# Fitting a minibinder to the surface of a cupin

The target is a bacterial quercetin dioxygenase-like cupin family protein. The binder covers a surface of strands and loops, where a hydrophobic patch of valine, proline and phenylalanine lies beside several glutamates.

Target sequence: MEAHNYDWQSVPREQVNETFVRQLITGGGVMLARLELKVGCVVPVHSHHNEQVSTVLSGRIKFFLGERELILGPGETLVIPPHVSHGAEVLEDFVGFDIFNPPREDWINGSDAYLRK

Starting 79-residue binder: NNPWPHMTPREVNDLMTQLAFTLHLQERTGIMEPDDTRLARTVLRRLRRRQPVSEGDVARARRIVAKYERKFQAAGVIQ

Here is the predicted structure of the unmutated complex.
Amino acid sequence: MEAHNYDWQSVPREQVNETFVRQLITGGGVMLARLELKVGCVVPVHSHHNEQVSTVLSGRIKFFLGERELILGPGETLVIPPHVSHGAEVLEDFVGFDIFNPPREDWINGSDAYLRK
Amino acid sequence: NNPWPHMTPREVNDLMTQLAFTLHLQERTGIMEPDDTRLARTVLRRLRRRQPVSEGDVARARRIVAKYERKFQAAGVIQ
């Protein structure tokens, strides 16, 4: 594999649902997703084998994480270990990143039905 | 010293997450029946406080989560 540079303006935007836009950059071991989520966007409780790092650039998002709920704002980051169940609700129009190791295959091949209904 | 010998740590965390999310959506929508809401709250509180919960109450809580997932989907609250 050789090094590749990207510009987010040139990465395809996918409208996953009315409140959820994503752009994906996928390397061999890591996926970097740029997310634009409207207030009121709800991500149902789910889990996956991928480790997830979620970072907020703007907006506010509430996570449901078993023992606690957690609200993240700009500059804050959450690490969700593999197989840990989580759900979320966007409280203010959100821009941020999710990093997955390994890459989310369901996001690559469009089998992520829990987001598209 | 394990208050839930019939659940793995992952199962406990999953149920806590599901109950908290369900109760949050109840606060927004008012869809849940009062008895179901009370049981969901009781089980969640006991799990978070590391207090025992019977197998029967765990089973009822799981059914409540599944029931209201369907109702919230039907109401357009989740997808």
């Amino acid at each position: 594999m050789e090094a590749h540079n990207y510009d987010w303006q040139s990465v395809p935007r996918e409208q996953v649902n009315e409140t959820f836009v994503r752009q994906l950059i996928t390397g061999g071991g890591v996926m970097l997703a740029r997310l634009e989520l409207k207030v009121g966007c709800v991500v149902p409780v789910h889990s996956h084998h991928n480790e997830q790092v979620s970072t907020v650039l703007s907006g506010r998002i509430k996570f449901f994480l078993g023992e606690r709920e957690l609200i993240l704002g700009p500059g804050e980051t959450l690490v969700i270990p593999p197989h840990v169940s989580h759900g979320a609700e966007v409280l203010e129009d959100f821009v941020g990143f999710d990093i997955f190791n390994p890459p989310r295959e369901d996001w690559i091949n469009g089998s992520d039905a829990y987001l598209r209904k | 010293n394990n208050p839930w010998p019939h659940m793995t740590p992952r199962e406990v965390n999953d149920l806590m997450t599901q109950l908290a999310f369900t109760l949050h959506l109840q606060e927004r929508t008012g869809i849940m029946e009062p008895d179901d809401t009370r049981l969901a709250r009781t089980v969640l509180r006991r799990l978070r406080r590391r207090q025992p919960v019977s197998e029967g109450d765990v089973a009822r809580a799981r059914r409540i989560v599944a029931k209201y997932e369907r109702k919230f989907q039907a109401a357009g609250v989740i997808q």

Every structure and effect on binding described here comes from computation, not experiment. Each round makes its swaps in the current lead, the best design so far. Residues belong to the binder unless marked as the target's.

## Helix 1 and the target's loops

Round 1 swaps Asp14 to Thr in helix 1 and Val77 to Ile in the tail, which appears to improve predicted binding. Thr14 keeps the hydrogen bond to target Ser85 and adds packing there, plausibly through its methyl group. Residue 77 still only grazes target Val42. Both swaps carry forward.

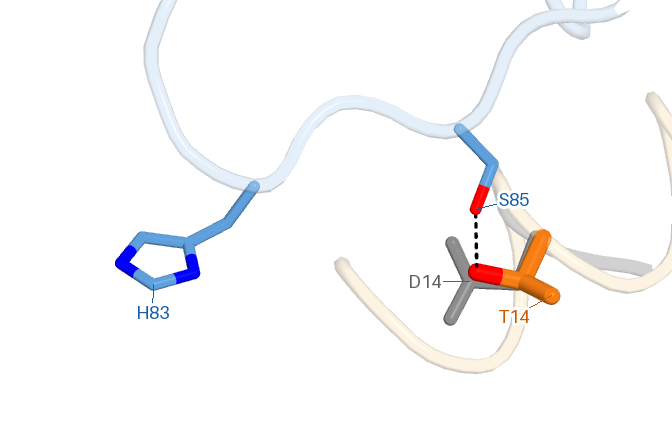
Asp14 to Thr, with the old side chain gray, the new one orange, and target His83 and Ser85 blue. Only one of the repeated predictions is pictured each time, with dashes for its possible hydrogen bonds; the text counts only contacts that most of the models share.

In round 2's model, Asn13 to Arg with Ile77 to Met appears to leave the binder worse at binding. Both positions merely brush the target before and after, so the contacts offer little explanation.

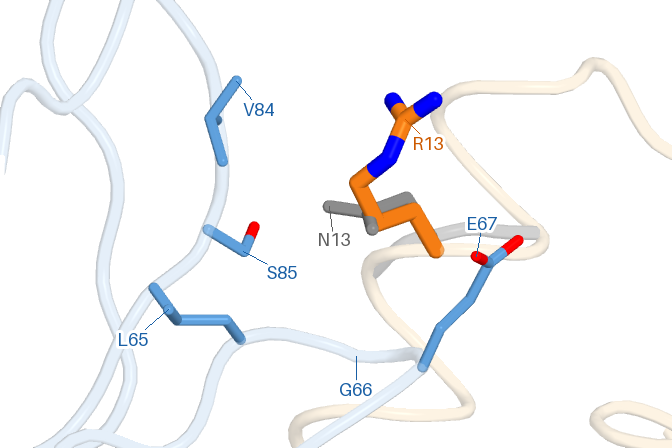
Asn13 to Arg near target Leu65, Gly66 and Val84.

Round 3's modeled complex suggests that Arg10 to Lys with Met16 to Arg greatly loosens binding versus the current lead. Arg16 adds a salt bridge to target Glu67, but the shorter Lys10 loses packing against target His83, and packing elsewhere thins. A new charge pair evidently guarantees no net gain.

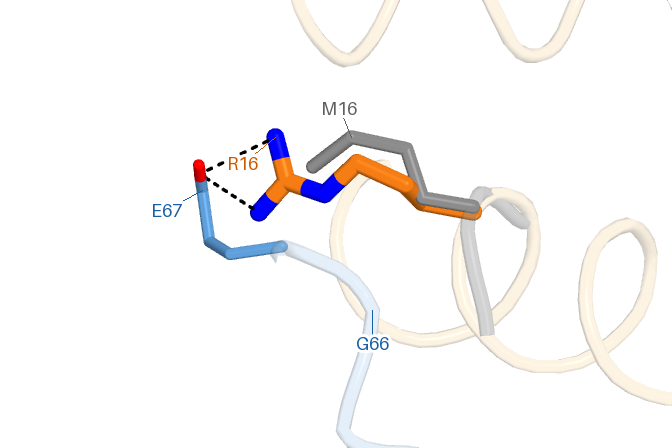
Met16 to Arg beside target Gly66 and Glu67.

## Helix 1 across the strands

When introduced in round 4, Asn13 to Asp, Met16 to Ala and Phe21 to Val severely impair predicted binding. No reliable bound arrangement emerges. In the lead, Phe21 covers target Val42, Pro44, Val45 and Phe64, while Met16 lies against target Gly66 and Glu67. Smaller side chains probably leave both surfaces underfilled.

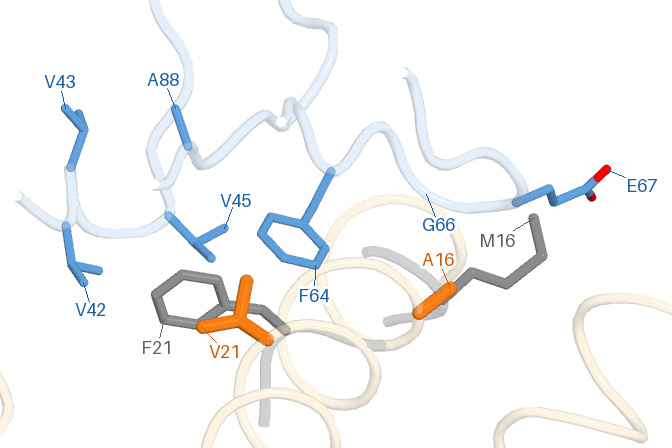
Phe21 to Val and Met16 to Ala near target Val42, Phe64 and Glu67.

Round 5's form, with Arg10 to Gly, Gln18 to Gly and Phe21 to His, is predicted to perform far worse than the current lead. Its placement is uncertain. The glycines remove side chains that rested on target His83 and Val45 and may destabilize the helix, while histidine brings polarity to the hydrophobic patch.

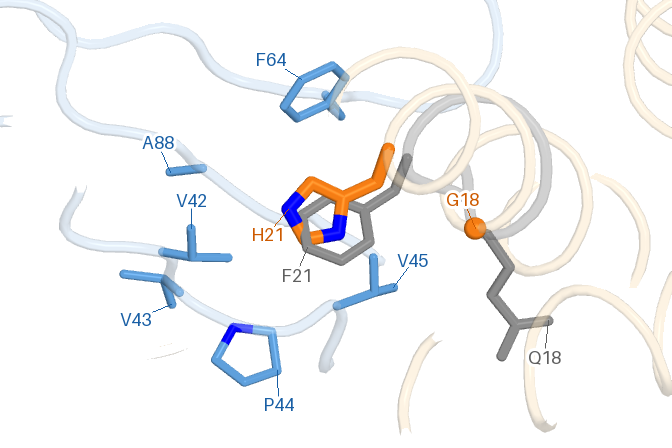
Phe21 to His and Gln18 to Gly near target Val42, Val45 and Phe64.

With Met16 to His and His24 to Arg in round 6, the modeled interaction is essentially unaffected. His16 adds a hydrogen bond to the backbone of target Gly66, and Arg24 trades a hydrogen bond to target Glu89 for a salt bridge. However, Arg48 in helix 2 loses its hydrogen bonds to the target backbone, perhaps offsetting the gains. The lead stands.

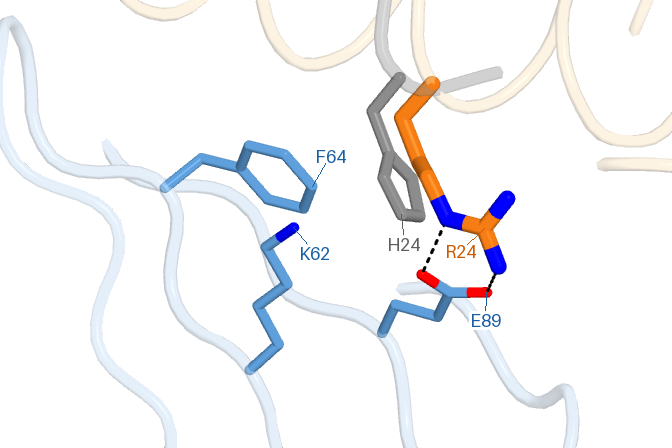
His24 to Arg beside target Lys62, Phe64 and Glu89.

Round 7's Thr17 to Leu with His24 to Lys appears to impair predicted binding severely, leaving no dependable complex. In the lead, Thr17 nestles among target Val45, Phe64, Ser85 and His86 and hydrogen-bonds to the backbone of target Gly66. Leucine lacks the hydroxyl and may be too bulky, though Lys24 could also contribute.

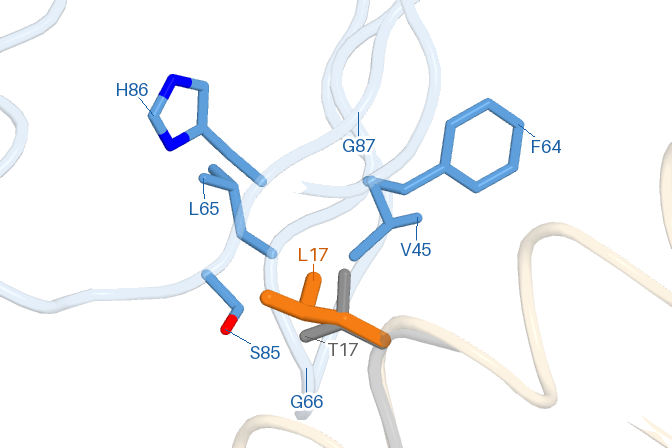
Thr17 to Leu, overlaid on the earlier pose, near target Val45, Gly66 and Ser85.

## The ends of helix 1 and the binder's loops

In round 8's model, Trp4 to Tyr, His6 to Phe and Arg10 to Met appear to leave the binder better at binding. Loop positions 4 and 6 make no lasting target contact in either form. Met10 packs against target His83 as arginine did, without the charge, and Arg50 gains a salt bridge to target Glu67. No single swap can be credited, and all three carry forward.

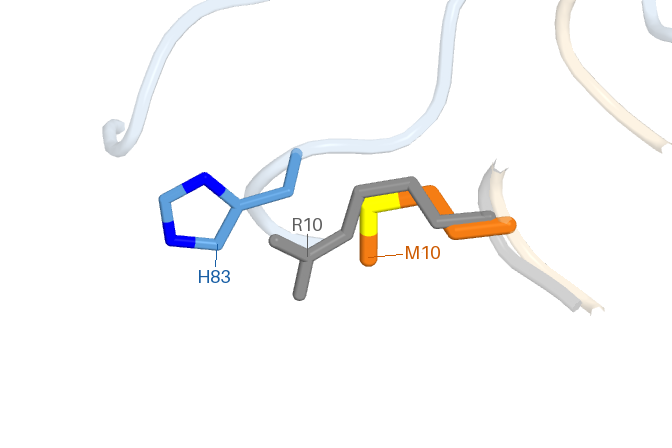
Arg10 to Met beside target His83.

Round 9's modeled complex suggests that Arg28 to Leu with Gln79 to Ile greatly loosens binding versus the current lead. Leucine cannot keep arginine's salt bridge to target Glu89 and scarcely reaches it, a likely cost. In the tail, Ile79 adds packing against target Arg116, but Ile78 slips off target Val42.

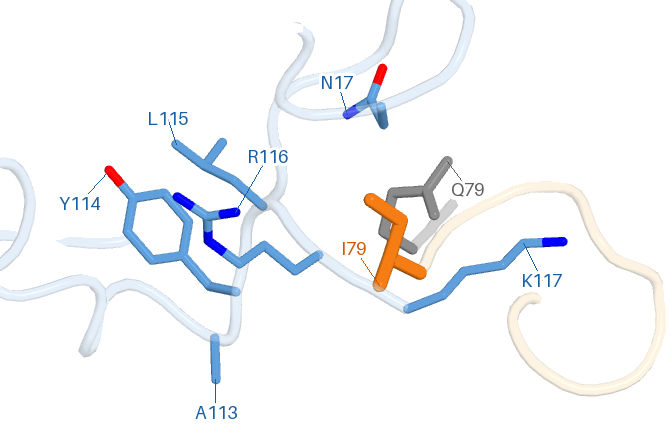
Gln79 to Ile near target Asn17, Leu115, Arg116 and Lys117.

When introduced in round 10, Met16 to Arg and Thr17 to Asn sharply impair computed binding, and the binder cannot be placed reliably. Asparagine is polar like threonine but shaped differently, so it may fit poorly between target Val45 and Phe64. Arg16 also featured in round 3's decline and may share the blame.

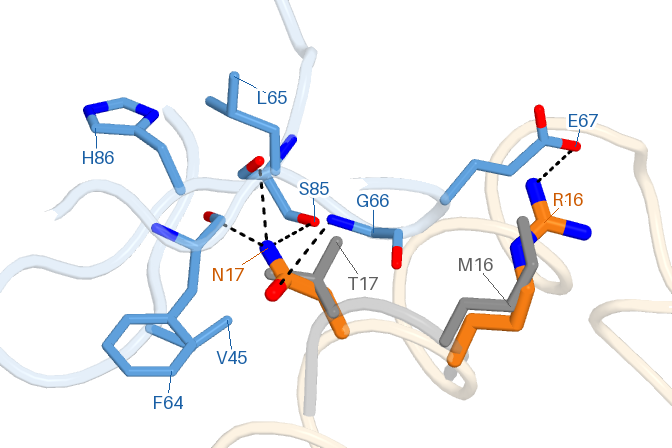
Thr17 to Asn and Met16 to Arg near target Phe64, Gly66 and Glu67.

Round 11's form, with Met32 to Tyr in a loop and Gly56 to Ala in helix 3, is predicted to outperform the current lead. Neither position steadily touches the target before or after. Yet Phe21 gains packing against target Val43, Ile78 reaches target Pro44, and Arg28 hydrogen-bonds to the backbone of target Gly40. The effect seems indirect, perhaps because alanine steadies the helix. Both swaps carry forward.

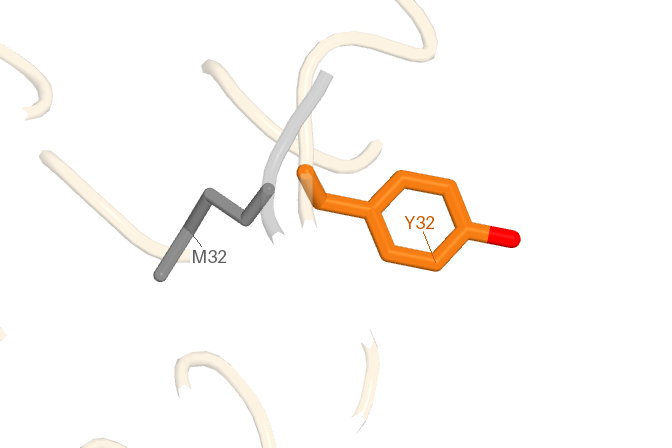
Met32 to Tyr, with no target residue near enough to draw.

## The glutamates beside the patch

With Arg48 to Trp and Gln79 to Arg in round 12, the modeled interaction suffers badly. In the lead, Arg48 hydrogen-bonds to the backbone of target Gly66 and Glu67 and pairs with target Glu69, while Gln79 hydrogen-bonds to the backbone of target Arg116 and Lys117. The variant docks differently, with Trp48 at the target's N-terminus, suggesting that the old contacts help set the orientation.

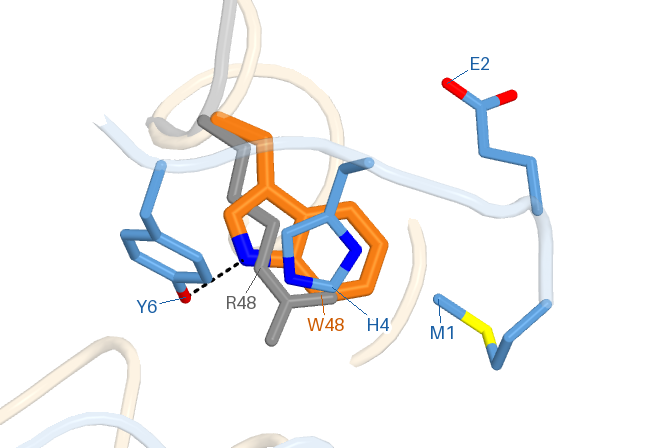
Arg48 to Trp, with the old binder overlaid on the new pose, near target Met1, Glu2, His4 and Tyr6.

Round 13's His24 to Tyr with Arg28 to Tyr appears to impair predicted binding greatly, yielding no trustworthy arrangement. Both original residues engage target Glu89, and two bulky neutral rings probably suit that carboxylate poorly.

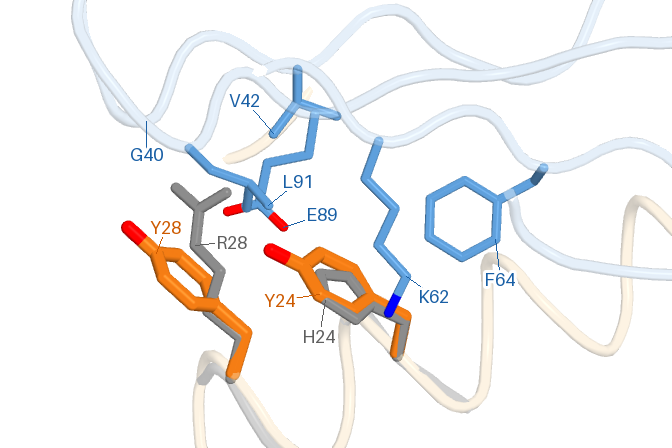
His24 to Tyr and Arg28 to Tyr, overlaid on the earlier pose, near target Phe64 and Glu89.

In round 14's model, Met16 to Asn, Ala20 to Lys and Gly76 to Trp appear to leave the binder much worse at binding. Lys20 forms a salt bridge with target Glu69, which alanine hardly reached. But Asn16 loses packing against target Glu67, and Arg48 loses its backbone hydrogen bonds, possibly through crowding. Position 76 still has no stable contact.

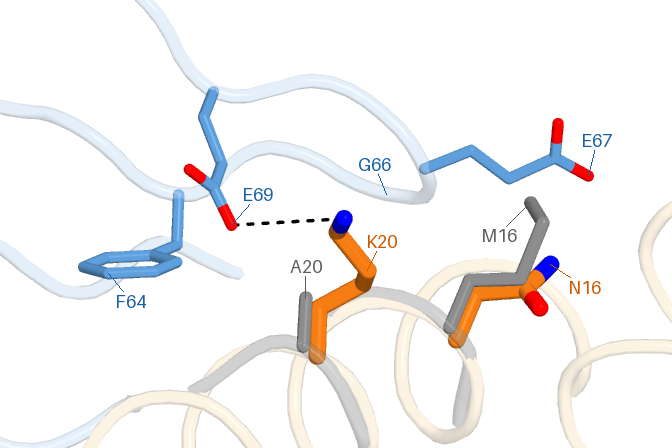
Ala20 to Lys and Met16 to Asn near target Gly66, Glu67 and Glu69.

Round 15's modeled complex suggests that Met10 to Val, Ala20 to Tyr and Leu25 to Phe greatly loosen binding versus the current lead. Val10 still meets target His83, Tyr20 hydrogen-bonds to target Glu69, and residue 25 extends its reach from target Val42 to target Phe64 and Glu89. Meanwhile Thr17, Phe21 and His24 each lose some packing, so the new rings may disturb the helix's fit.

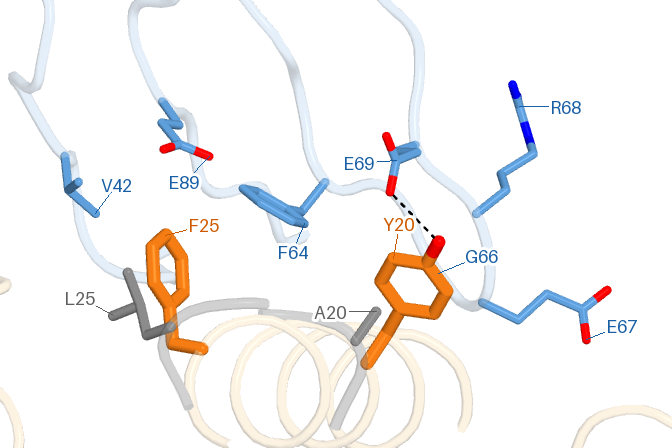
Ala20 to Tyr and Leu25 to Phe near target Val42, Phe64 and Glu69.

## The hydrophobic patch and its rim

When introduced in round 16, Phe21 to Arg and His24 to Tyr severely impair predicted binding, with no convincing complex. Arginine would put a charge on the hydrophobic patch, and tyrosine may not reproduce histidine's hydrogen bond to target Glu89.

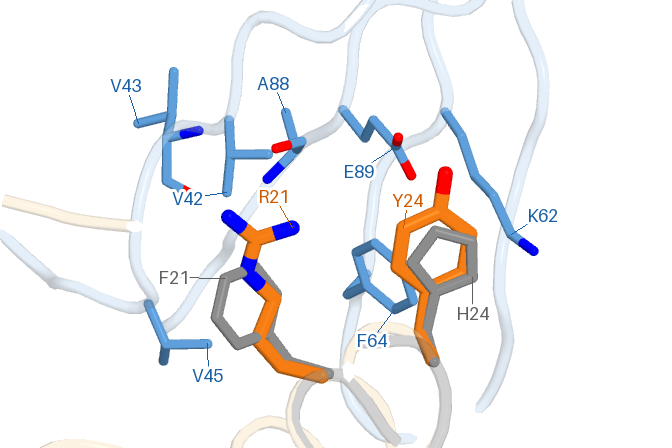
Phe21 to Arg and His24 to Tyr, overlaid on the earlier pose, near target Val42, Phe64 and Glu89.

Round 17's form, with Thr14 to Asn, Arg28 to Asn and Gln79 to Trp, is expected to perform far worse than the current lead. Asn14 preserves the contacts with target Ser85. Asn28 hydrogen-bonds to target Glu89 but gives up the salt bridge, and Trp79 packs without glutamine's hydrogen bonds to the target backbone. Those polar losses plausibly explain the drop.

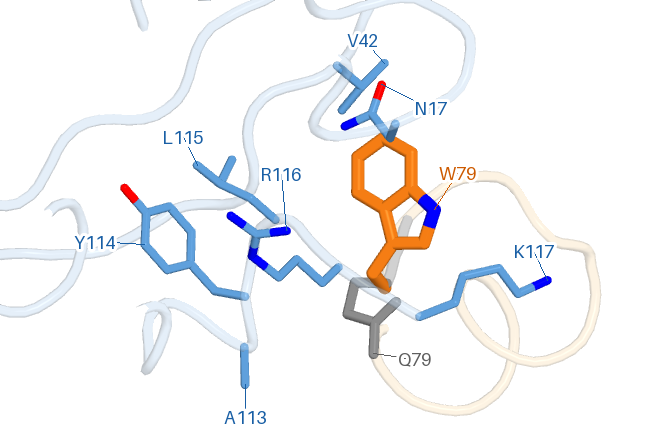
Gln79 to Trp near target Leu115, Arg116 and Lys117.

With Met16 to Phe and Phe21 to Asp in round 18, the computed interaction suffers heavily, and the docking is unresolved. Burying aspartate where a ring covered target Val45 and Phe64 is probably costly. The effect of Phe16 cannot be separated out.

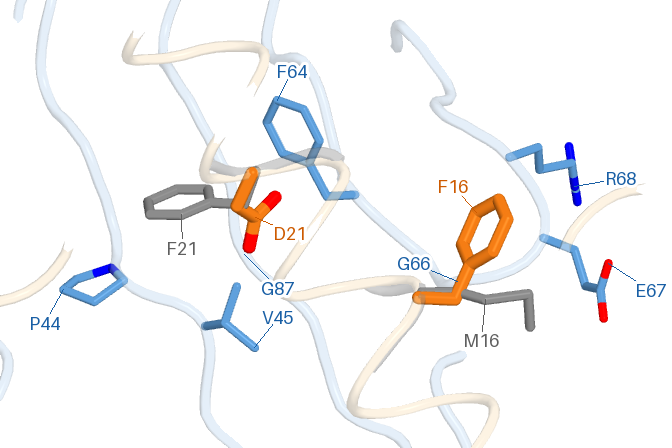
Phe21 to Asp and Met16 to Phe, overlaid on the earlier pose, near target Val45, Phe64 and Glu67.

Round 19's Ala20 to Glu, Phe21 to Val and Arg48 to Met appear to impair predicted binding greatly, again without a reliable placement. Valine likely underfills the patch, while target Glu69 loses its positive partner and may repel Glu20.

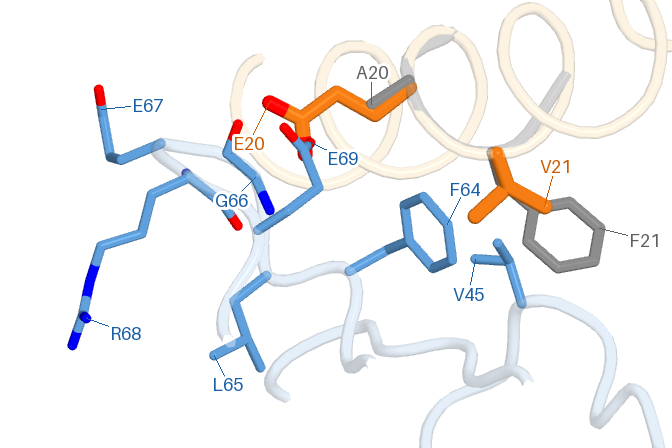
Phe21 to Val and Ala20 to Glu, overlaid on the earlier pose, near target Val45, Phe64 and Glu69.

## The whole interface

The best design is the lead from round 11, predicted to bind far better than the start. It carries Trp4 to Tyr, His6 to Phe, Arg10 to Met, Asp14 to Thr, Met32 to Tyr, Gly56 to Ala and Val77 to Ile.

Final sequence: NNPYPFMTPMEVNTLMTQLAFTLHLQERTGIYEPDDTRLARTVLRRLRRRQPVSEADVARARRIVAKYERKFQAAGIIQ

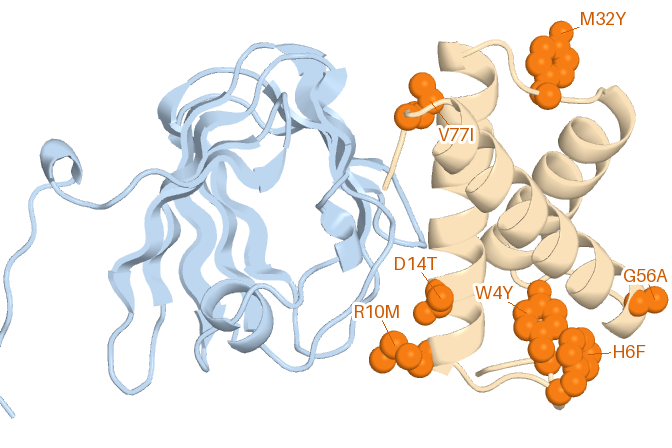
The final complex, with the target pale blue, the binder pale orange and the changed side chains as orange spheres.

Because swaps always come in groups, preferences at single positions are inferences. The predictions favor a helix with aromatic Phe21 on the hydrophobic patch and compact, hydroxyl-bearing Thr17 beside it, supported by Thr14 on target Ser85 and by methionines packing at 10 and 16.

Around this center, they favor partners for the glutamates: His24 (or possibly arginine) and Arg28 for target Glu89, and Arg48 and Arg50 for target Glu69 and Glu67. In the tail, they favor polar Gln79 against the target's C-terminal backbone.

They disfavor small or polar residues at 21, replacing Thr17, enlarging Ala20, and removing the positive charge at 28 or 48, even when the variant gains other contacts.